# Designing a minibinder for a STAS domain protein

The target is a STAS domain-containing protein from an unclassified Streptomyces.

Target sequence: MSYDQPRIEVLLDQDEVRVVVLSGEFDIDNVEPVREVLTAAARDGVRRVVDVTRLVFADSSLLTTLLASRRDGPLVLAGPVPPQFAQLLRLSSAESVLEIAPTLDDARSFRPSPRRDP

Starting binder: SSSLSIEEKIEQLREVFKEYGLEEEFDEIIEYAEELVPENPEKVRRSSRKHKRRGRLPSADDIDFEDFDEDDEEYNEIILKAQLAQFATLILAQ

Here is the predicted structure of the unmutated complex.
């Protein structure tokens, strides 16, 4: 039985895209660094991609952090979304507001909506 | 002090869902928690540590409104559902 430590990896900017890779388990005790790196990327004016393919477990704290970060600018998730997190997204209806691309390559090319549709 | 059964705790949670107009979503969220907890009991307990203090169950007082946007009801409902789903997993992981 092993604990999958949370890991946040920020890839070098490429084509004005910053990819943040999330691995392991995320909860209230470790989401603040996620918020910090996403805020910094928004401040730097790069397009933000969050690669969620390596999440082992994530709770409402991570989902809330991702949703709230959209106030600083567009955000795209790169899938495939792991089953546990996909279920959380589905039951909360977060898929209606989060941009989720099927792959990292798709996410890098994704053009987020400039505004939420009224 | 608190000796409520899991069933009683779930019924208290149902009342929170009703208070926020989410009664129709309650069964789906409970099903999610019933599926998740047996496969991930340690992860669920660990993720809920800060929200669950010794001797206290999740209740309406534990809802975190910090990230709510008063002008965006759809966004707020998503965050609320996610928090209530976490409360359900906490109760079932007892």
């Amino acid at each position: 039985m092993s604990y999958d430590q949370p890991r946040i990896e920020v890839l070098l900017d490429q084509d004005e895209v910053r990819v943040v890779v999330l691995s392991g388990e995320f909860d209230i005790d470790n989401v603040e660094p996620v918020r910090e790196v996403l805020t910094a990327a928004a401040r730097d004016g790069v397009r933000r991609v969050v690669d969620v393919t390596r999440l082992v477990f994530a709770d409402s704290s991570l989902l809330t952090t991702l949703l709230a970060s959209r106030r600083d600018g567009p955000l795209v998730l790169a899938g495939p979304v792991p089953p546990q997190f996909a279920q959380l997204l589905r039951l909360s209806s977060a898929e209606s507001v989060l941009e989720i691309a099927p792959t990292l390559d798709d996410a890098r090319s994704f053009r987020p909506s400039p505004r939420r549709d009224p | 002090s608190s000796s409520l059964s899991i069933e009683e705790k779930i019924e208290q949670l149902r009342e929170v869902f009703k208070e926020y107009g989410l009664e129709e979503e309650f069964d789906e969220i409970i099903e999610y928690a019933e599926e998740l907890v047996p496969e991930n009991p340690e992860k669920v307990r660990r993720s809920s540590r800060k929200h669950k203090r010794r001797g206290r169950l999740p209740s309406a007082d534990d809802i975190d409104f910090e990230d709510f946007d008063e002008d965006d009801e759809e966004y707020n409902e998503i965050i609320l559902k996610a928090q209530l789903a976490q409360f359900a997993t906490l109760i079932l992981a007892q």

All structures and binding outcomes here are computed predictions, not measurements.

## The charged edges

The first variant combines Lys50→Arg, Tyr75→Glu and Glu77→Arg in the binder. Lys50 rests against target Ile28, Tyr75 lies on target Leu67, Ala68 and Arg71, and Glu77 has no lasting partner. The set is predicted to be advantageous and is carried forward. Arg50 adds a salt bridge to target Asp29, Glu75 pairs with target Arg70 and Arg71, and Arg77 stays free. Better charge matching is the likely reason, though no substitution is isolated.

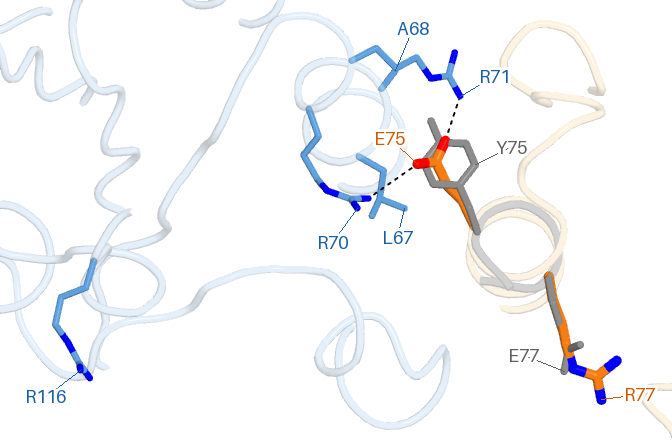
Tyr75→Glu and Glu77→Arg with target Leu67, Ala68, Arg70, Arg71 and Arg116; old side chains are gray, new ones orange and target residues blue. Throughout, dashed lines are the polar contacts of just the one model drawn; some don't hold up in repeat predictions, and the text doesn't count them.

Arg46→Val, in binder helix 3, replaces a residue that pairs with target Glu25 and touches Tyr3 and the Ser2 backbone. This is expected to hurt. Valine keeps none of these contacts, probably because it lacks both reach and charge.

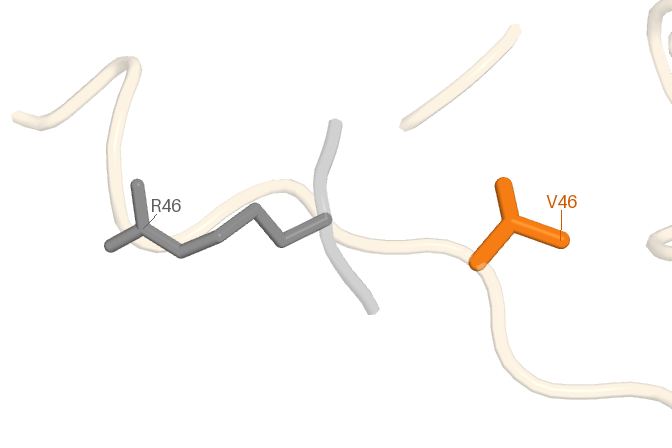
Arg46→Val, with the old binder laid onto the new pose and no target residue close enough to draw.

## Helix 4 and the patch around target Phe57

Glu74→Phe alters a binder residue that hydrogen-bonds to target Ser96 and touches Val97. The substitution is predicted to be tolerated, with no clear gain, and is not kept. The ring lies against both residues, perhaps offsetting the lost bond.

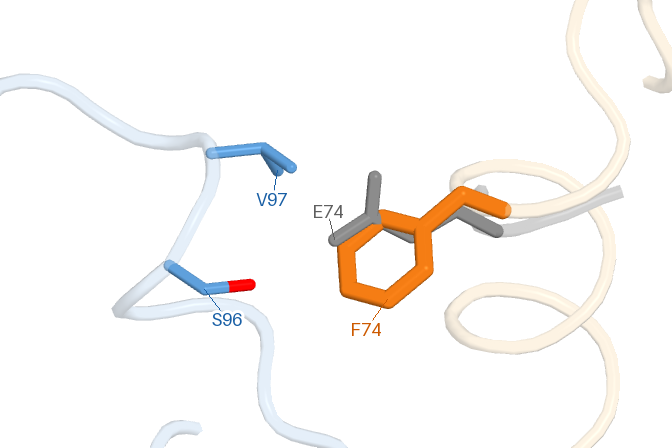
Glu74→Phe with target Ser96 and Val97.

Binder Lys81 hydrogen-bonds to target Ser93 and the Ser92 backbone. With Lys81→Asn, the variant is inferior by the score. Asparagine still touches Ser92 but makes neither bond, suggesting that lysine's long reach matters.

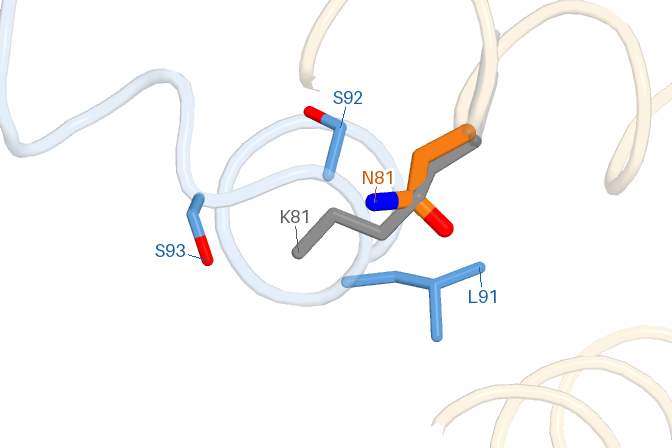
Lys81→Asn with target Leu91, Ser92 and Ser93.

Lys43→Ala shortens a helix 3 residue that pairs with target Glu25 and touches Val56 and Phe57. The variant is more likely to bind, by the model, and becomes the best design so far. Alanine retains only Phe57, so the contacts do not explain the gain. Binder Arg46 may already be partner enough for Glu25.

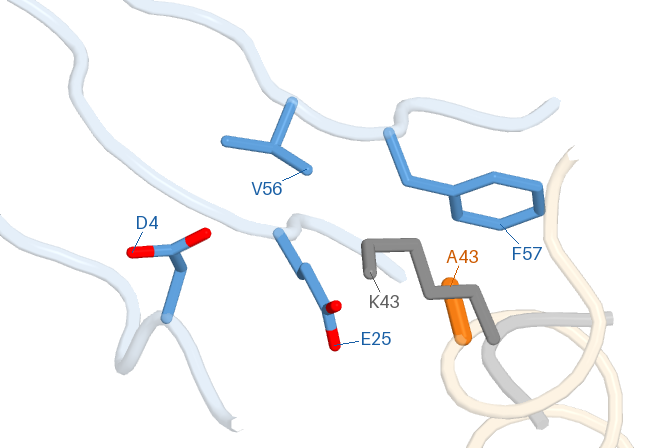
Lys43→Ala with target Asp4, Glu25, Val56 and Phe57.

Arg46→Tyr, Lys81→Tyr and Gln86→His come together. The old residues bond to target Glu25, to Ser93, and to Asp59 and Ser60, respectively. The combination is predicted to be very damaging. The model cannot place the binder reliably, so new contacts are unknown; replacing flexible polar side chains with rings may be the cause.

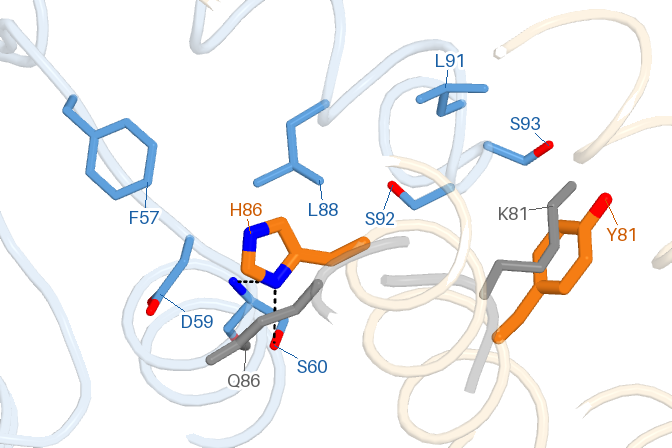
Gln86→His and Lys81→Tyr with target Phe57, Asp59, Ser60 and Leu91 to Ser93.

## The acidic loop and neighboring helices

Asp67→Leu changes a binder loop residue that pairs with target Arg35, touches Thr64 and bonds through its backbone to Arg71. The result is inferior by the score. Only the salt bridge disappears, which points to the lost negative charge.

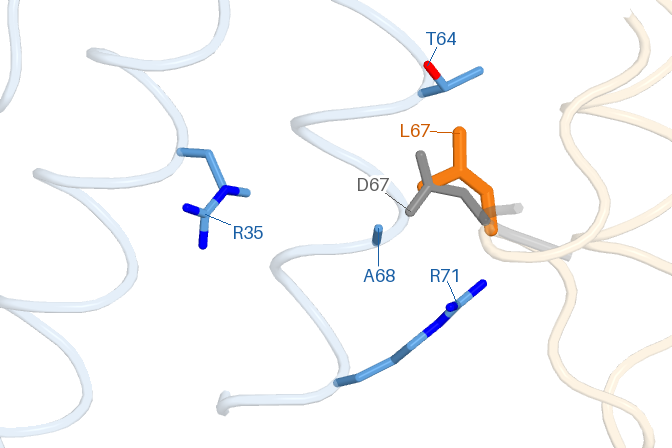
Asp67→Leu with target Arg35, Thr64, Ala68 and Arg71.

The next variant carries Arg46→His, Asp69→Glu and Ala82→Arg. Arg46 pairs with target Glu25, Asp69 grazes target Arg71, and Ala82 sits against target Ser60. These changes are expected to hurt badly. The binder docks differently, with His46 and Glu69 disengaged and Arg82 on target Leu91. Arginine may not fit alanine's space, but the lost salt bridge could matter too.

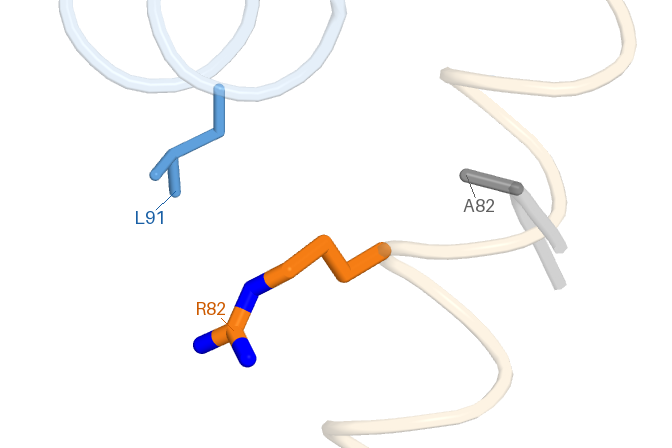
Ala82→Arg with target Leu91, the old binder laid onto the new pose.

## Helices 1 to 3

Phe17→Leu affects a helix 1 position with no persistent target contact. It scores about level and is not adopted. Leucine also stays off the target, which probably explains the neutral result, although binder Lys81 loses its bond to target Ser93.

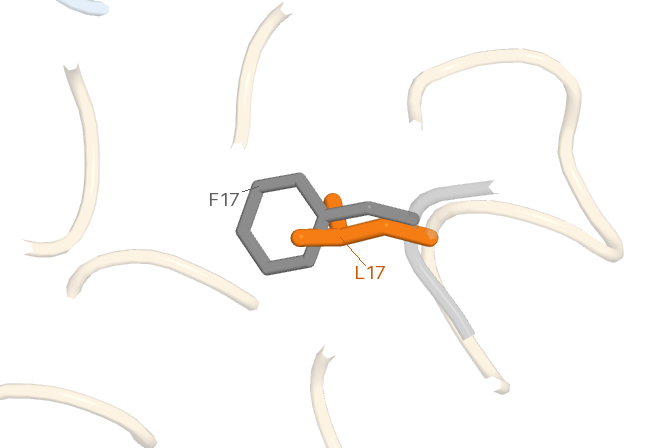
Phe17→Leu, with no target residue near enough to draw.

Glu39→Leu, Arg46→Asn and Arg53→His follow. Glu39 brushes target Gln87, while the arginines pair with target Glu25 and Asp29, respectively. This variant is less likely to bind, by the model. Leu39 and His53 lose touch with the target and Asn46 only skims Glu25, so weaker charge pairing is a plausible cause.

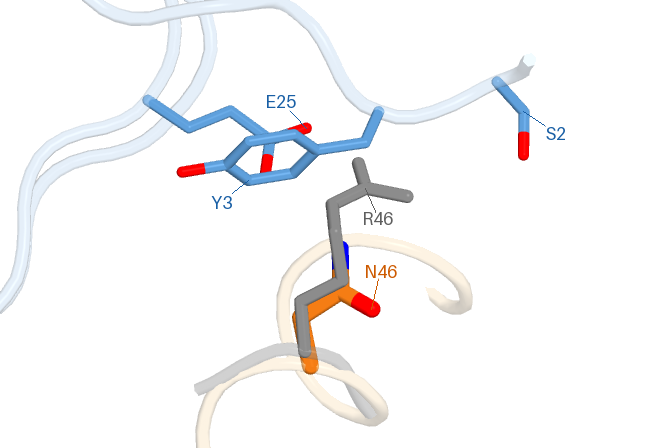
Arg46→Asn with target Ser2, Tyr3 and Glu25.

## The target's leucine-rich face

Arg56→Lys, Ile78→Ala and Ala85→Ile are made together. Arg56 has no regular partner, Ile78 touches target Leu67, Ser92 to Ala94 and Val97, and Ala85 just reaches target Leu91. The variant is superior by the score and becomes the best design so far.

Lys56 now meets target Ile28, Ala78 keeps only Ala94, and Ile85 nestles against Leu88, Leu91 and Ser92. Binder Glu28 gains a salt bridge to target Arg90, and binder His51 bonds to target Asp59 and Ser61, while binder Glu75 loses target Arg71. Shifting hydrophobic bulk along helix 4 may seat it better, though the credit cannot be divided.

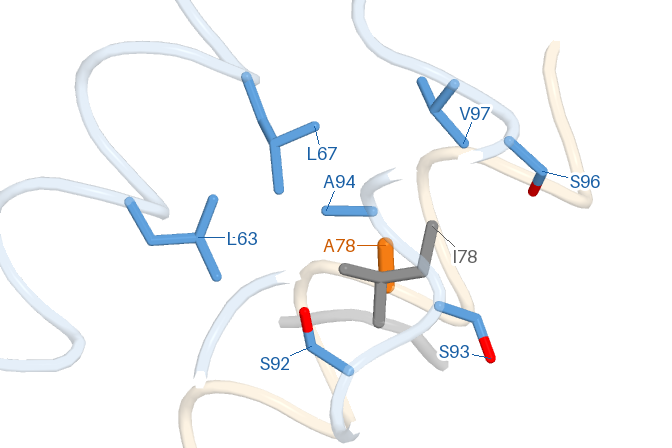
Ile78→Ala with target Leu63, Leu67, Ser92 to Ala94, Ser96 and Val97.

Ala43→Leu, Glu74→Asp and Ile85→Thr change residues touching target Phe57, Ser96 and Val97, and the Leu88, Leu91 and Ser92 patch, respectively. The model rates this variant far less likely to bind. Asp74 loses the Ser96 bond and Thr85 keeps only Leu88. Leu43 stays on Phe57, but binder Leu36 and Asn40 leave it. Crowding there and thinner helix 4 contacts may both contribute.

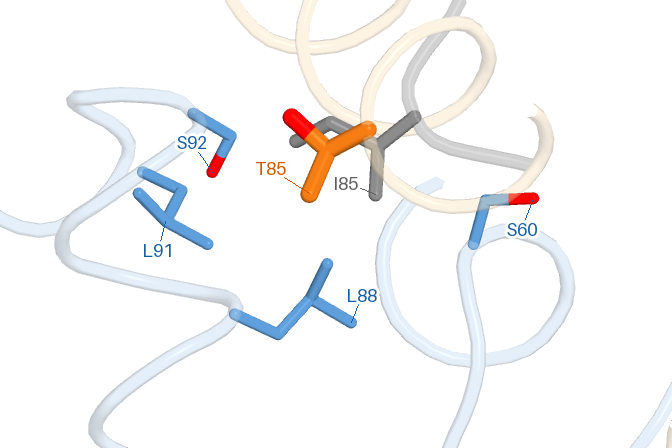
Ile85→Thr with target Ser60, Leu88, Leu91 and Ser92.

## The interface margins

Glu42→Arg reverses the charge of a helix 3 residue with no stable target contact. It is predicted to be strongly damaging. Arginine reaches target Tyr3, while binder His51 loses target Ile28, Asp59 and Ser61. The helix may shift toward the target's N-terminus at the expense of these contacts.

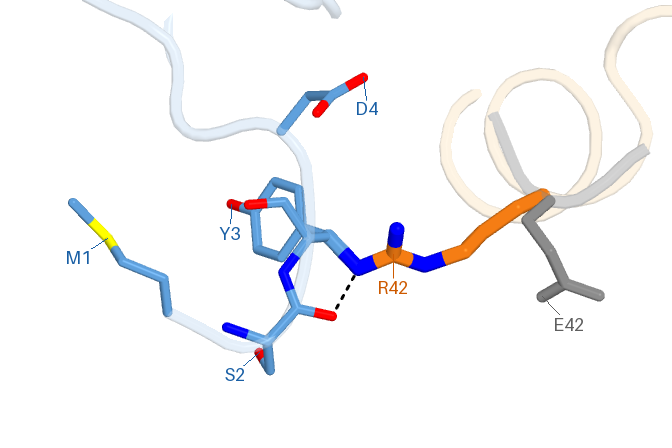
Glu42→Arg with target Met1, Ser2, Tyr3 and Asp4.

Ile6→Val trims a helix 1 residue that does not engage the target. The change is predicted to be tolerated, without benefit, and is set aside. Valine likewise finds no partner, so the interface probably feels little difference.

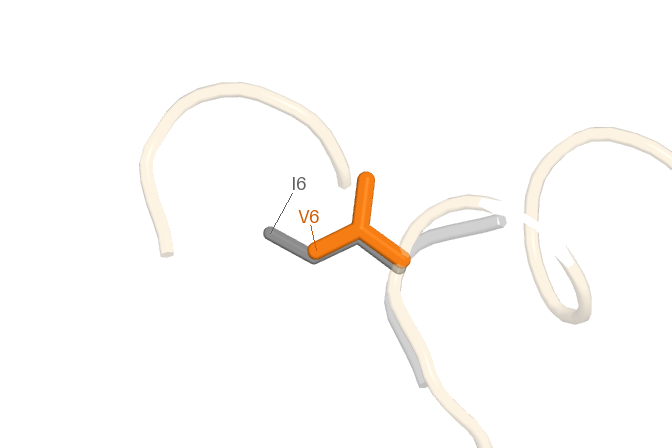
Ile6→Val, with no target residue within drawing range.

## Helix 4 and its surroundings

Glu42→Ile accompanies Lys81→Thr and Gln86→His. Glu42 is free, Lys81 bonds to target Ser93 and the Leu91 backbone, and Gln86 touches target Asp59 and bonds to the Ser60 backbone. The variant is far inferior by the score. Thr81 and His86 stay in contact without those bonds. Ile42 meets target Met1, and binder His51 again loses target Ile28 and Asp59. Both the missing bonds and a disturbed helix 3 could be responsible.

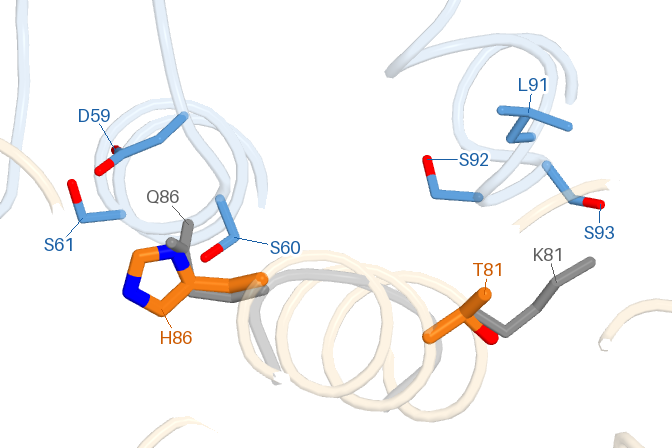
Lys81→Thr and Gln86→His with target Asp59 to Ser61 and Leu91 to Ser93.

Glu28→Gln, Lys56→Ala and Ile79→Thr replace binder residues that pair with target Arg90, touch target Ile28 and rest on target Leu67, respectively. Together they are expected to hurt. Gln28 forms no salt bridge, Ala56 loses contact, and Thr79 only brushes Thr64 and Leu67. Any of these losses might account for the decline.

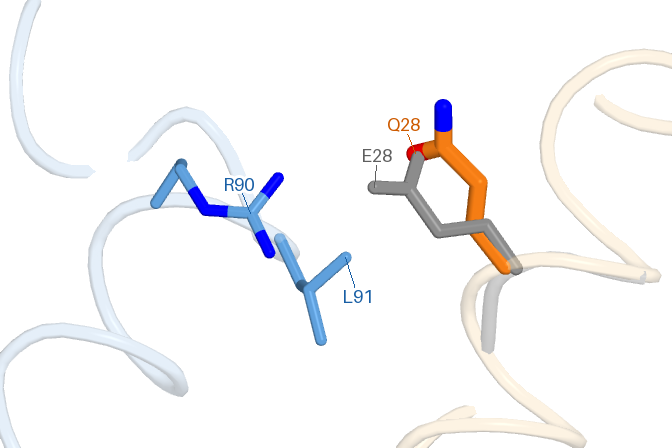
Glu28→Gln with target Arg90 and Leu91.

Ile79→Thr is also tried with Lys81→Ser and Ala82→Leu. Ile79 touches target Leu67, Lys81 bonds to target Leu91 and Ser93, and Ala82 touches target Leu63 and bonds through its backbone to Ser60. The model makes binding much less likely. Leu82 spreads onto target Leu88 and Ser92, but Thr79 loosens and Ser81 loses the bonds. The added bulk apparently cannot compensate, and may itself crowd the site.

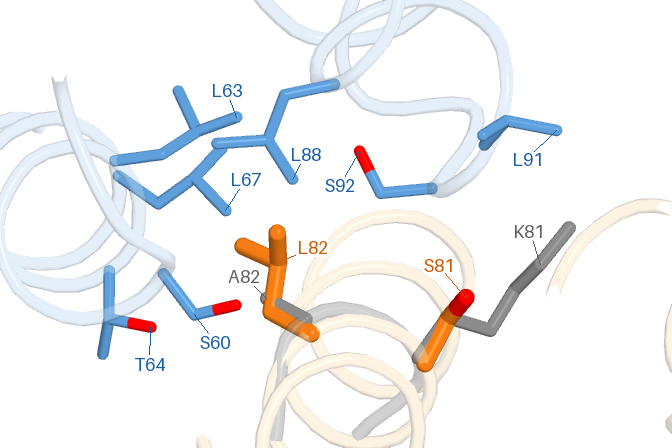
Ala82→Leu and Lys81→Ser with target Ser60, Leu63, Thr64, Leu67, Leu88, Leu91 and Ser92.

Leu36→Phe, Lys81→Phe and Ile85→Val are combined. Leu36 touches target Phe57 and Gln84, Lys81 bonds to target Leu91 and Ser93, and Ile85 covers target Leu88, Leu91 and Ser92. The predicted damage is large. Phe81 cannot make lysine's bonds, and Val85 loses Ser92. Phe36 keeps its partners but may displace binder Asn40 and Val44, which both leave target Phe57.

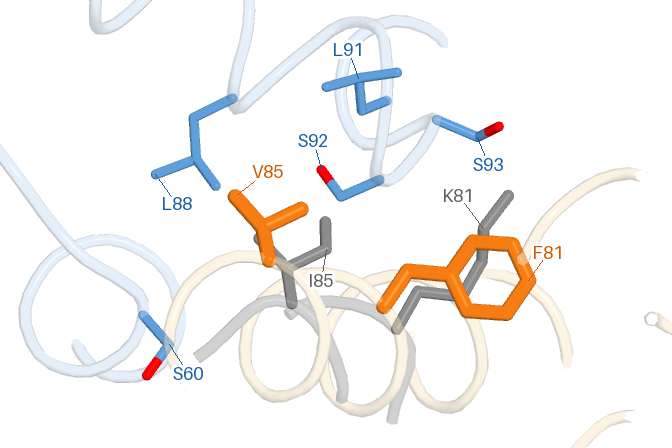
Ile85→Val and Lys81→Phe with target Ser60, Leu88 and Leu91 to Ser93.

## What the target favors

The best design overall carries Lys43→Ala, Lys50→Arg, Arg56→Lys, Tyr75→Glu, Glu77→Arg, Ile78→Ala and Ala85→Ile. It is far superior to the start by the score, with a confidently predicted interface.

Final binder: SSSLSIEEKIEQLREVFKEYGLEEEFDEIIEYAEELVPENPEAVRRSSRRHKRRGKLPSADDIDFEDFDEDDEEENRAILKAQLIQFATLILAQ

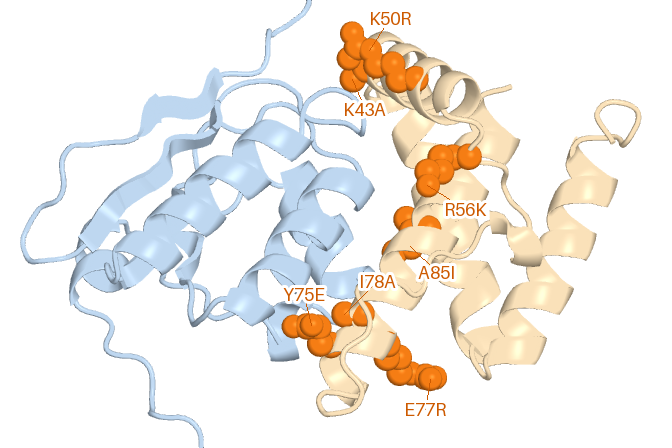
The final complex, with the target pale blue, the binder pale orange and changed side chains as orange spheres.

The predictions favor matched charges: binder Arg46 for target Glu25, and binder arginines at 50, 53 and 54 for target Asp29. Acids at binder 28 and 75 suit target Arg90 and Arg70, and Asp67 is preferred to leucine. Binder Lys81, His51 and Gln86 supply hydrogen bonds, while position 74 accepts glutamate or phenylalanine.

Hydrophobic binder Ile79 and Ile85 cover the target's leucines, with small alanines at 78 and 82. Binder Leu36, Ala43 and Val44 surround target Phe57. Many of these preferences come from combined substitutions and remain tentative.

The predictions argue most consistently against replacing binder Arg46 or Lys81. They also disfavor arginine at binder 42 and, less certainly, bulk at 82 or smaller side chains at 79 and 85.